User: Which surface does this nanobody cover on Cmr5, the CRISPR type III-B/RAMP module-associated protein from an Acidobacteriota bacterium?

Target: MRNLAQKRARFALECVQEANRDLNETELEKFSSFAAGSPSVILQNGFGQALVFWLSKGKSRHLKVYDALGKWLKEQGFLKAFNADRRVELIEELCEMDQRKYLAAQKESLAFLEWYKRFANSNLGG

Starting nanobody: QVQLVESGGGLVQAGDSLRLSCAASGRTDDVQHMGWFRQAPGKERERVASIFPEFDYTDYADSVKGRFTISRDNAKRTLYLQMNTLKPEDTAVYYCAAKGEGGKTYWGQGTQVTVSS

Predicted starting complex, target first:
Amino acid sequence: MRNLAQKRARFALECVQEANRDLNETELEKFSSFAAGSPSVILQNGFGQALVFWLSKGKSRHLKVYDALGKWLKEQGFLKAFNADRRVELIEELCEMDQRKYLAAQKESLAFLEWYKRFANSNLGG
Amino acid sequence: QVQLVESGGGLVQAGDSLRLSCAASGRTDDVQHMGWFRQAPGKERERVASIFPEFDYTDYADSVKGRFTISRDNAKRTLYLQMNTLKPEDTAVYYCAAKGEGGKTYWGQGTQVTVSS
Repeated sequence: MRNLAQKRARFALECVQEANRDLNETELEKFSSFAAGSPSVILQNGFGQALVFWLSKGKSRHLKVYDALGKWLKEQGFLKAFNADRRVELIEELCEMDQRKYLAAQKESLAFLEWYKRFANSNLGG
Repeated sequence: QVQLVESGGGLVQAGDSLRLSCAASGRTDDVQHMGWFRQAPGKERERVASIFPEFDYTDYADSVKGRFTISRDNAKRTLYLQMNTLKPEDTAVYYCAAKGEGGKTYWGQGTQVTVSS
């Protein structure tokens, strides 16, 4: 039975490998670079602000990171639902969280992104 | 530095099996991600299979799922690709790849697999 840290890492790896399958070579280079900086965007701008920015930019690299966080937060019980067809619902749920739950979701997202960025920058290329 | 040497390629008939090997040497302690790629004449190189041994994670291209198996023998520092039920479409040069610390991808020289109908 895996503990939370192991589940977080495995889930992040699965999301990165999905991105590696979905994105072309040009977008993969941008994705790897964007993923590397993604925790800093949250730390510098705030969790909700980061998500709004990524959704508004809407390039494949932004949406891959956004969707990975949405799926993980849903898996961990922070969200009732996540659906890539209705991405704004993630932001709406965050707006309804009390401060304690919001900060916990932010902390978990940062922990997830540390694995996510590591795996995103482990791509074999080719 | 990491050196990769592939072996096990050859000419076989459709339906046959082959096992490719990739011997890794040098600074292999930091290698966390390894894989097999292939390139057929006139085509772009494509991913076949990859492995993150530390996480028991393997991934396969749709075209080889159920037929190919990637594995690693940590004691021998060797990566394997077991290729069953080979098809003419599998004809290609097969390359071993490994991602080392610092983000550099190391490639082997390639081994030819030819599957005749």

Advisor: It covers a helical face, including target Leu13 and Phe119, and the neighbouring loop around Leu124. Numbering is sequential along each chain, without an antibody numbering scheme. All structures and binding verdicts here come from computation, not measurement. Each candidate is compared with the reference, the best design so far.

User: Mutations are always in the binder, and their contact partners in the target. Take His33Lys, Ser50Gly, Phe52Met and Thr105Val. His33 hydrogen-bonds to the Ser122 backbone, Ser50 grazes Gln17 and Leu124, Phe52 rests on Leu13, Phe119 and Ser122, and Thr105 bonds to the Leu124 backbone. Do they leave binding intact?

Advisor: No, predicted binding is badly impaired, and no reliable pose emerges. Losing two rings from the contact surface may contribute.

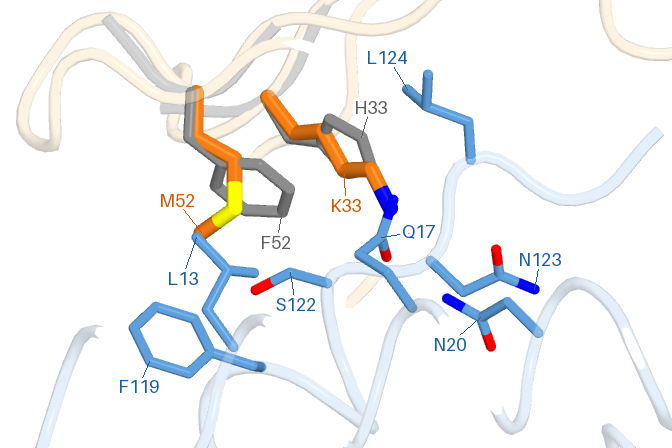
Phe52Met and His33Lys near target Leu13, Phe119 and Leu124, with old side chains gray, new ones orange and target residues blue. Dashes in these pictures mark polar contacts in a single prediction; the text goes by what most predictions agree on, which may be fewer bonds.

User: Hypothetically, would Gly35Asn, Phe52His, Asp56Tyr and Tyr57Ile make binding worse or better? Gly35 skims Leu124, Phe52 covers Leu13 and Phe119, Asp56 grazes Arg10, and Tyr57 lies along Arg10, Leu13, Glu14 and Gln17.

Advisor: Far worse, by prediction, with placement uncertain. Histidine's smaller, polar ring may suit that hydrophobic patch poorly, though any of the four could be responsible.

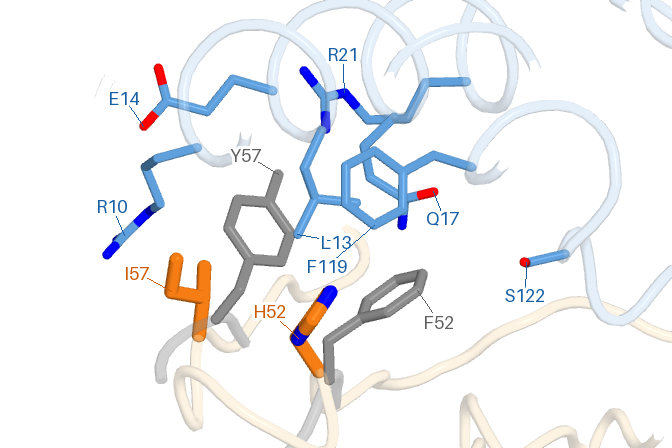
Tyr57Ile and Phe52His beside target Leu13, Gln17 and Phe119.

User: Do His33Thr, Met34Thr, Phe52Val and Tyr57Ser disrupt association? His33 touches Ser122 and Leu124, Met34 brushes Leu124, and Phe52 and Tyr57 share Leu13.

Advisor: Yes, modelled association is severely disrupted. Three rings shrink at once, plausibly leaving too little contact to fix a pose.

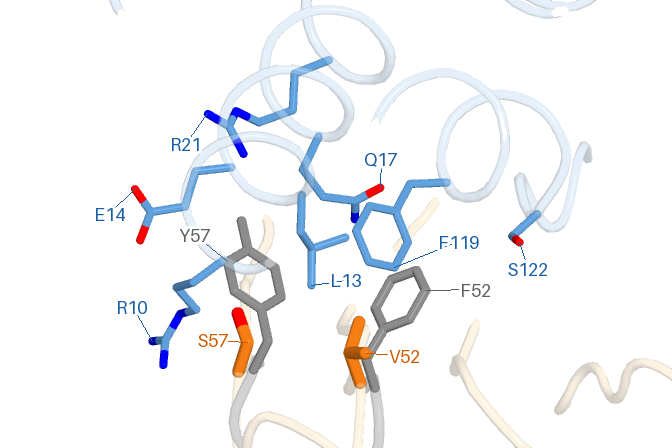
Tyr57Ser and Phe52Val around target Leu13, Gln17 and Phe119.

User: Rate Ser50Glu with Phe55Tyr as positive, negative or null for affinity. Ser50 only brushes Gln17 and Leu124, while Phe55 nestles against Ala9, Leu13, Trp115 and Phe119.

Advisor: Strongly negative, the prediction says, and no dependable pose results. Either change could bury a polar group without a partner.

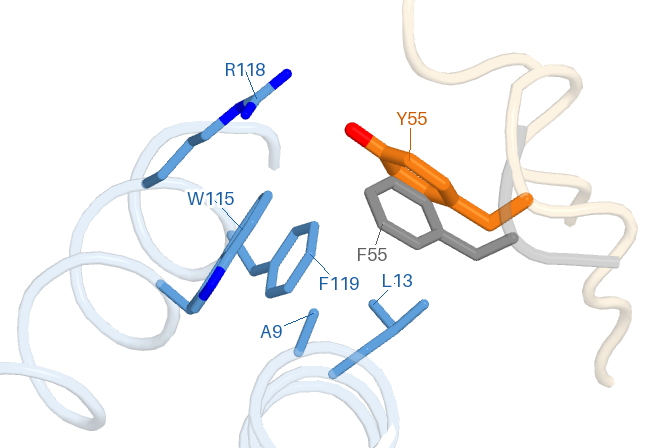
Phe55Tyr among target Ala9, Leu13, Trp115 and Phe119.

User: Does binding survive Phe55Trp with Lys99Leu? Phe55 occupies that hydrophobic patch, and Lys99 runs along Ser122 to Leu124, hydrogen-bonding to the Asn123 backbone.

Advisor: No, predicted binding falls steeply, leaving the geometry unresolved. Tryptophan may be too bulky here, and leucine's side chain cannot donate a hydrogen bond.

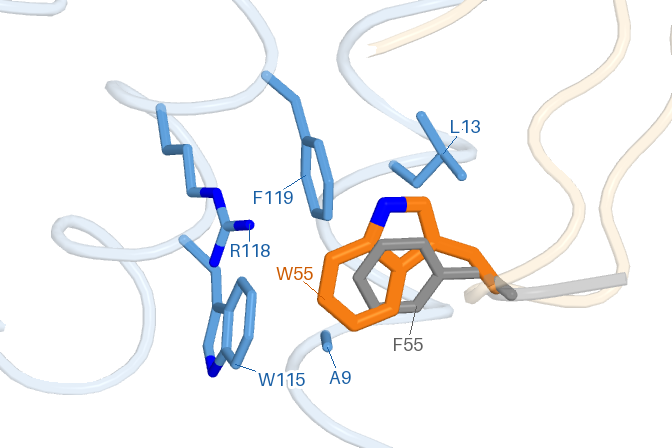
Phe55Trp next to target Leu13, Trp115 and Phe119.

User: Would Phe52Arg and Phe55Met make a worse binder or a better one? Both phenylalanines press on Leu13 and Phe119.

Advisor: Much worse, as computed, with no settled pose. The patch probably prefers flat rings to flexible chains, particularly a charged one.

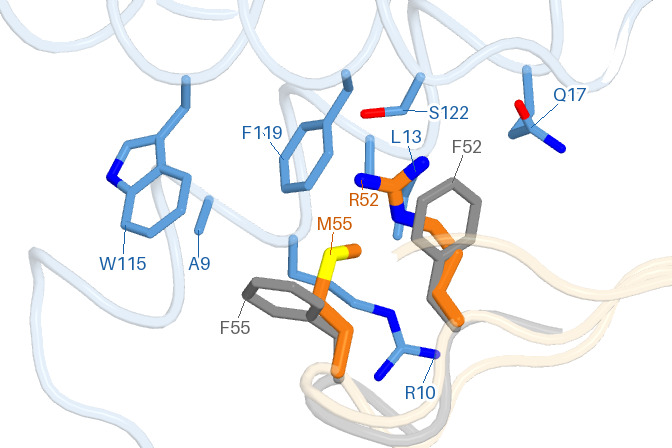
Phe55Met and Phe52Arg facing target Leu13 and Phe119.

User: Do Gln32Ala, Phe52Trp, Lys104Glu and Thr105Arg disrupt association? Gln32 hydrogen-bonds to Arg118, Phe52 meets Leu13, Phe119 and Ser122, Lys104 has no lasting contact, and Thr105 holds Leu124.

Advisor: No, predicted association is greatly promoted, and this becomes the reference. Trp52 keeps the old contacts and adds Gln17 and Asn123. Ala32 gives up the Arg118 bond, Glu104 makes no steady contact, and Arg105 retains the packing and backbone bond at Leu124. Binder His33 shifts its backbone bond from Ser122 to Leu124. The broader ring plausibly helps, but no mutation is isolated.

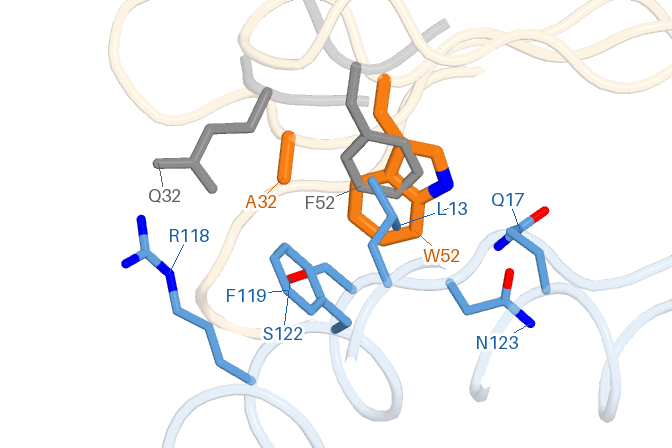
Phe52Trp and Gln32Ala with target Leu13, Gln17, Arg118, Phe119 and Asn123.

User: How would you rate Asp59Tyr with Arg105Tyr for affinity? Asp59 forms a salt bridge with Arg21, and Arg105 lies against Leu124 and bonds to its backbone.

Advisor: Heavily negative in the prediction, without a trustworthy pose. The lost salt bridge or a rigid ring against the loop could explain it.

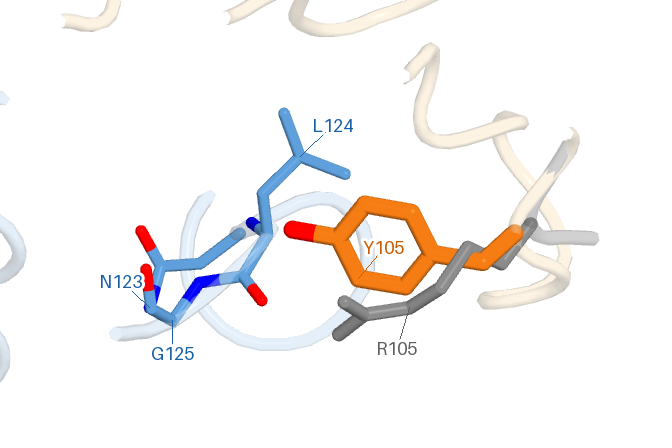
Arg105Tyr alongside target Asn123, Leu124 and Gly125.

User: Do Tyr57Ser and Gly100Ser leave binding intact? Tyr57 now leans on Leu13, Glu14 and Gln17, and Gly100 grazes Ser122.

Advisor: Yes, and they improve predicted binding, so both enter the reference. Ser57 hydrogen-bonds to Gln17, while Ser100 still only grazes Ser122. A small hydroxyl side chain may suit this polar edge, though the credit is shared. Ser57's earlier poor showing came with other mutations, including valine at 52.

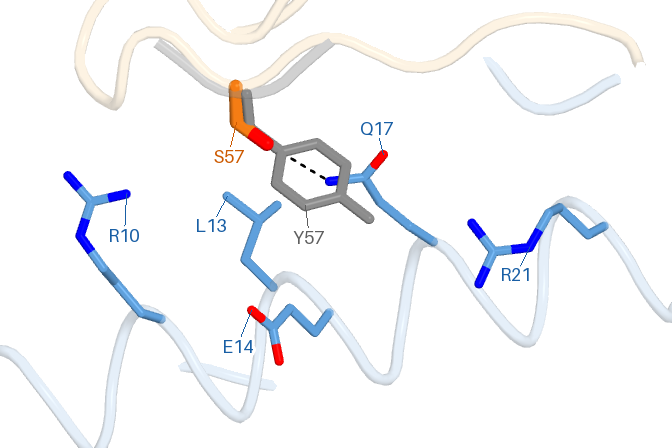
Tyr57Ser near target Leu13, Glu14 and Gln17.

User: Hypothetically, are Met34Trp, Trp52Tyr, Asp59His and Arg105Ile for worse or for better? Met34 skims Leu124, Trp52 spans Leu13, Phe119, Ser122 and Asn123, Asp59 pairs with Arg21, and Arg105 holds Leu124.

Advisor: Far worse, computationally, with no convincing pose. Position 34 usually points into the nanobody's core, where tryptophan could strain the fold, but the other changes also alter direct contacts.

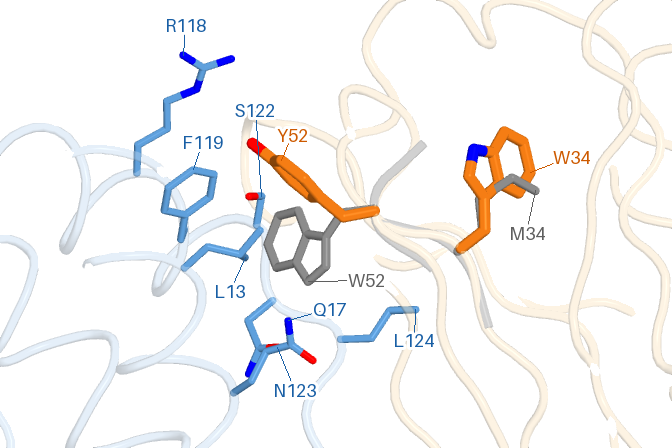
Trp52Tyr and Met34Trp with target Leu13, Phe119 and Leu124.

User: Do Trp52Gln and Arg105Met disrupt association? Trp52 bridges the helical face and the loop, and Arg105 bonds to the Leu124 backbone.

Advisor: Yes, predicted association drops sharply and placement becomes unclear. Glutamine probably cannot replace the ring's broad surface, although the mutations are not separated.

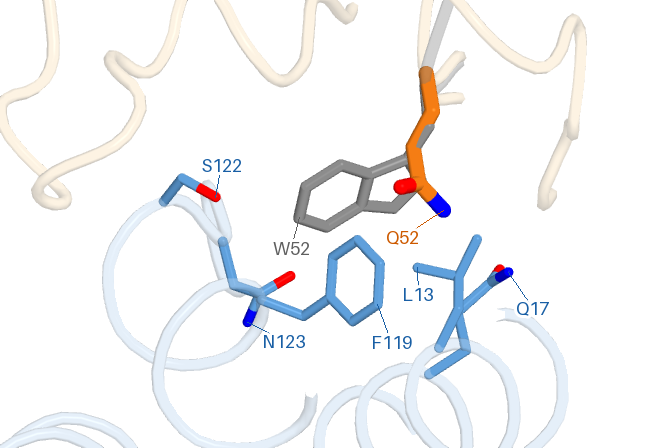
Trp52Gln beside target Leu13, Phe119, Ser122 and Asn123.

User: Rate His33Leu with Glu101Trp for affinity. His33 packs against Leu124 and bonds to its backbone, and Glu101 forms a salt bridge with Arg118.

Advisor: Very negative, most likely, as the model finds no reliable pose. Neither replacement can reproduce the old polar interaction, which may be the cost.

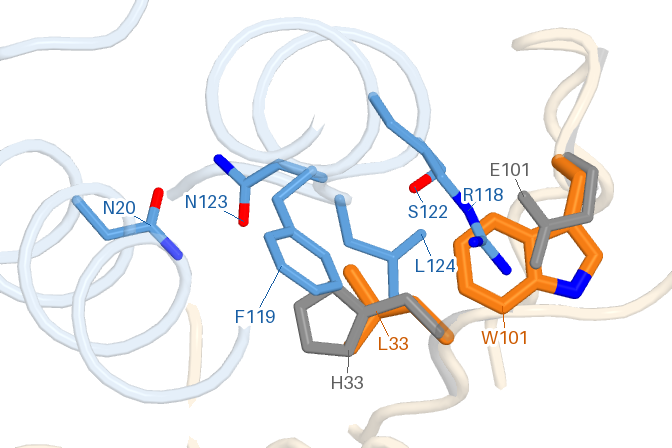
His33Leu and Glu101Trp near target Arg118 and Leu124.

User: Does binding hold with His33Ile, Phe55Ile, Lys99Thr and Gly103Asn? His33 grips Leu124, Phe55 covers Leu13 and Phe119, Lys99 bonds to the backbones of Asn121 and Asn123, and Gly103 brushes Asn121.

Advisor: No, modelled binding suffers greatly, and the pose is uncertain. Short, branched side chains probably lack the shape and reach of the two rings and the lysine.

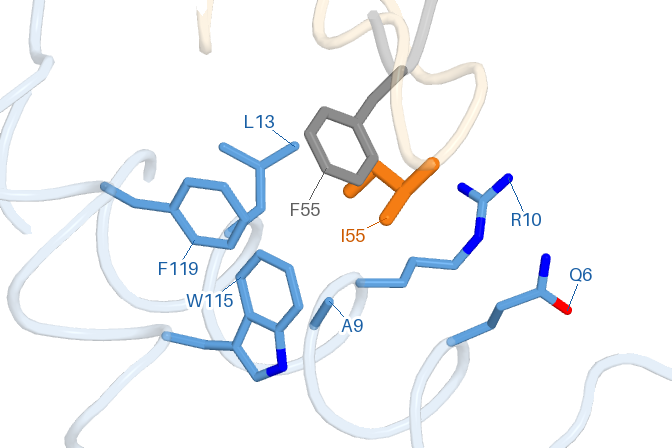
Phe55Ile among target Ala9, Leu13, Trp115 and Phe119.

User: Would Ala32Thr, Trp52Asn, Glu54Asp and Ala98Leu worsen binding or improve it? The alanines graze Ser122 and Leu124 respectively, Trp52 covers Leu13 and Phe119, and Glu54 pairs with Arg118.

Advisor: They considerably worsen predicted binding, giving no firm pose. Asparagine may leave the hydrophobic patch bare, and aspartate may fall short of Arg118.

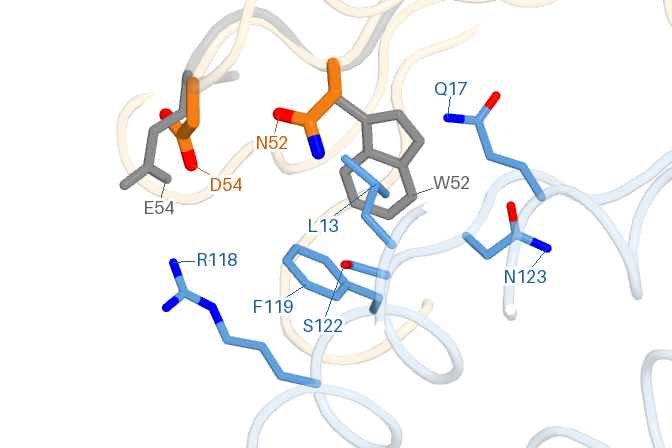
Trp52Asn and Glu54Asp with target Leu13, Arg118 and Phe119.

User: Is association disrupted by His33Thr and Trp52Val? His33 holds Leu124, and Trp52 reaches from Leu13 to Asn123.

Advisor: Yes, severely, according to the prediction, with no credible pose. Shrinking both rings probably leaves a gap where the helix meets the loop.

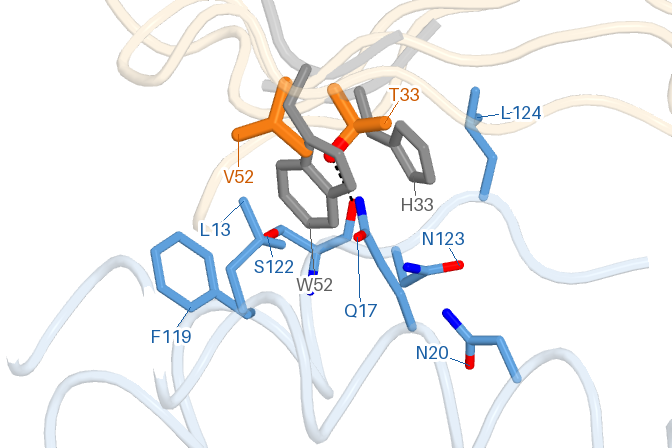
His33Thr and Trp52Val around target Leu13, Phe119 and Leu124.

User: Rate Asp59Tyr with Arg105Met for affinity. Asp59 has its salt bridge to Arg21, and Arg105 its packing and backbone bond at Leu124.

Advisor: Positive, by prediction, and both join the reference. Tyr59 trades the salt bridge for packing on Asn20 and Arg21, while Met105 keeps the Leu124 packing without the bond. Binder Arg47 gains a hydrogen bond to Asn20, and His33 regains one to Ser122, though Lys99 loses its Asn121 bond. Wider coverage may outweigh the losses. In hindsight, Tyr105 and Gln52 look the likelier culprits in the earlier pairings with these mutations.

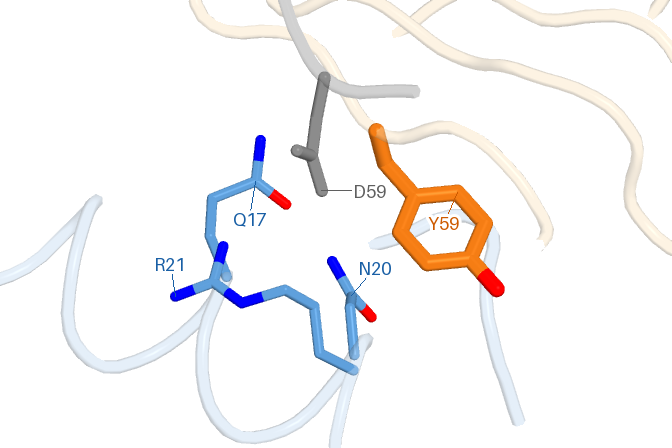
Asp59Tyr against target Gln17, Asn20 and Arg21.

User: Do Lys99Val and Glu101Asp leave binding intact? Lys99 lies on Ser122 and Leu124 and bonds to the Asn123 backbone, and Glu101 pairs with Arg118.

Advisor: No, predicted binding is greatly impaired and the pose unresolved. Both side chains shorten, so reach may matter even when charge is kept.

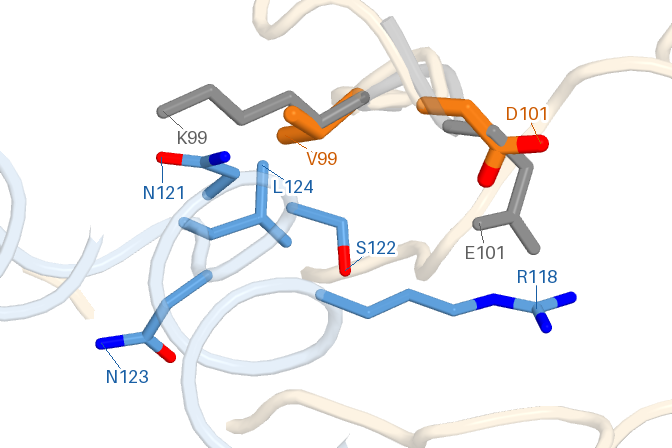
Glu101Asp and Lys99Val near target Arg118, Ser122, Asn123 and Leu124.

User: Which design is best overall?

Advisor: The current reference, carrying Gln32Ala, Phe52Trp, Tyr57Ser, Asp59Tyr, Gly100Ser, Lys104Glu and Thr105Met. It is predicted to bind far better than the start, with a confidently modelled interface.

Final nanobody: QVQLVESGGGLVQAGDSLRLSCAASGRTDDVAHMGWFRQAPGKERERVASIWPEFDSTYYADSVKGRFTISRDNAKRTLYLQMNTLKPEDTAVYYCAAKSEGGEMYWGQGTQVTVSS

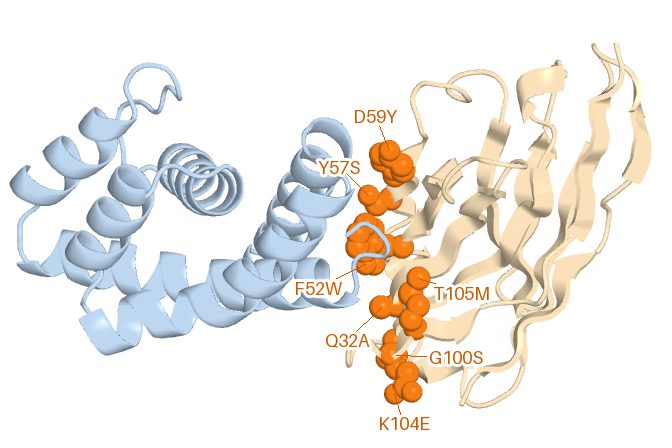
The final complex, with the target pale blue, the binder pale orange and side chains differing from the start as orange spheres.

User: What does this target want from a binder?

Advisor: The predictions favor two large hydrophobic rings, binder Trp52 and Phe55, over target Leu13 and Phe119. At the target's loop, they favor His33 and Lys99, which combine packing on Leu124 with hydrogen bonds to the loop backbone. Binder Phe37 and Met105 also cover Leu124. Threonine and arginine fit at 105 too, suggesting that packing matters more there than a hydrogen bond.

Around the polar rim, the favored design sets a small hydroxyl at 57 against target Gln17, a tyrosine at 59 over Asn20 and Arg21, and a glutamate at 101 against Arg118. Binder Arg47 reaches target Asn20 and Glu25.

The predictions argue against smaller or more polar residues at 52, replacing His33 or Phe55, shortening Lys99 or Glu101, and possibly a ring or a branched residue at 105. Every candidate combines mutations, so each of these preferences remains an inference.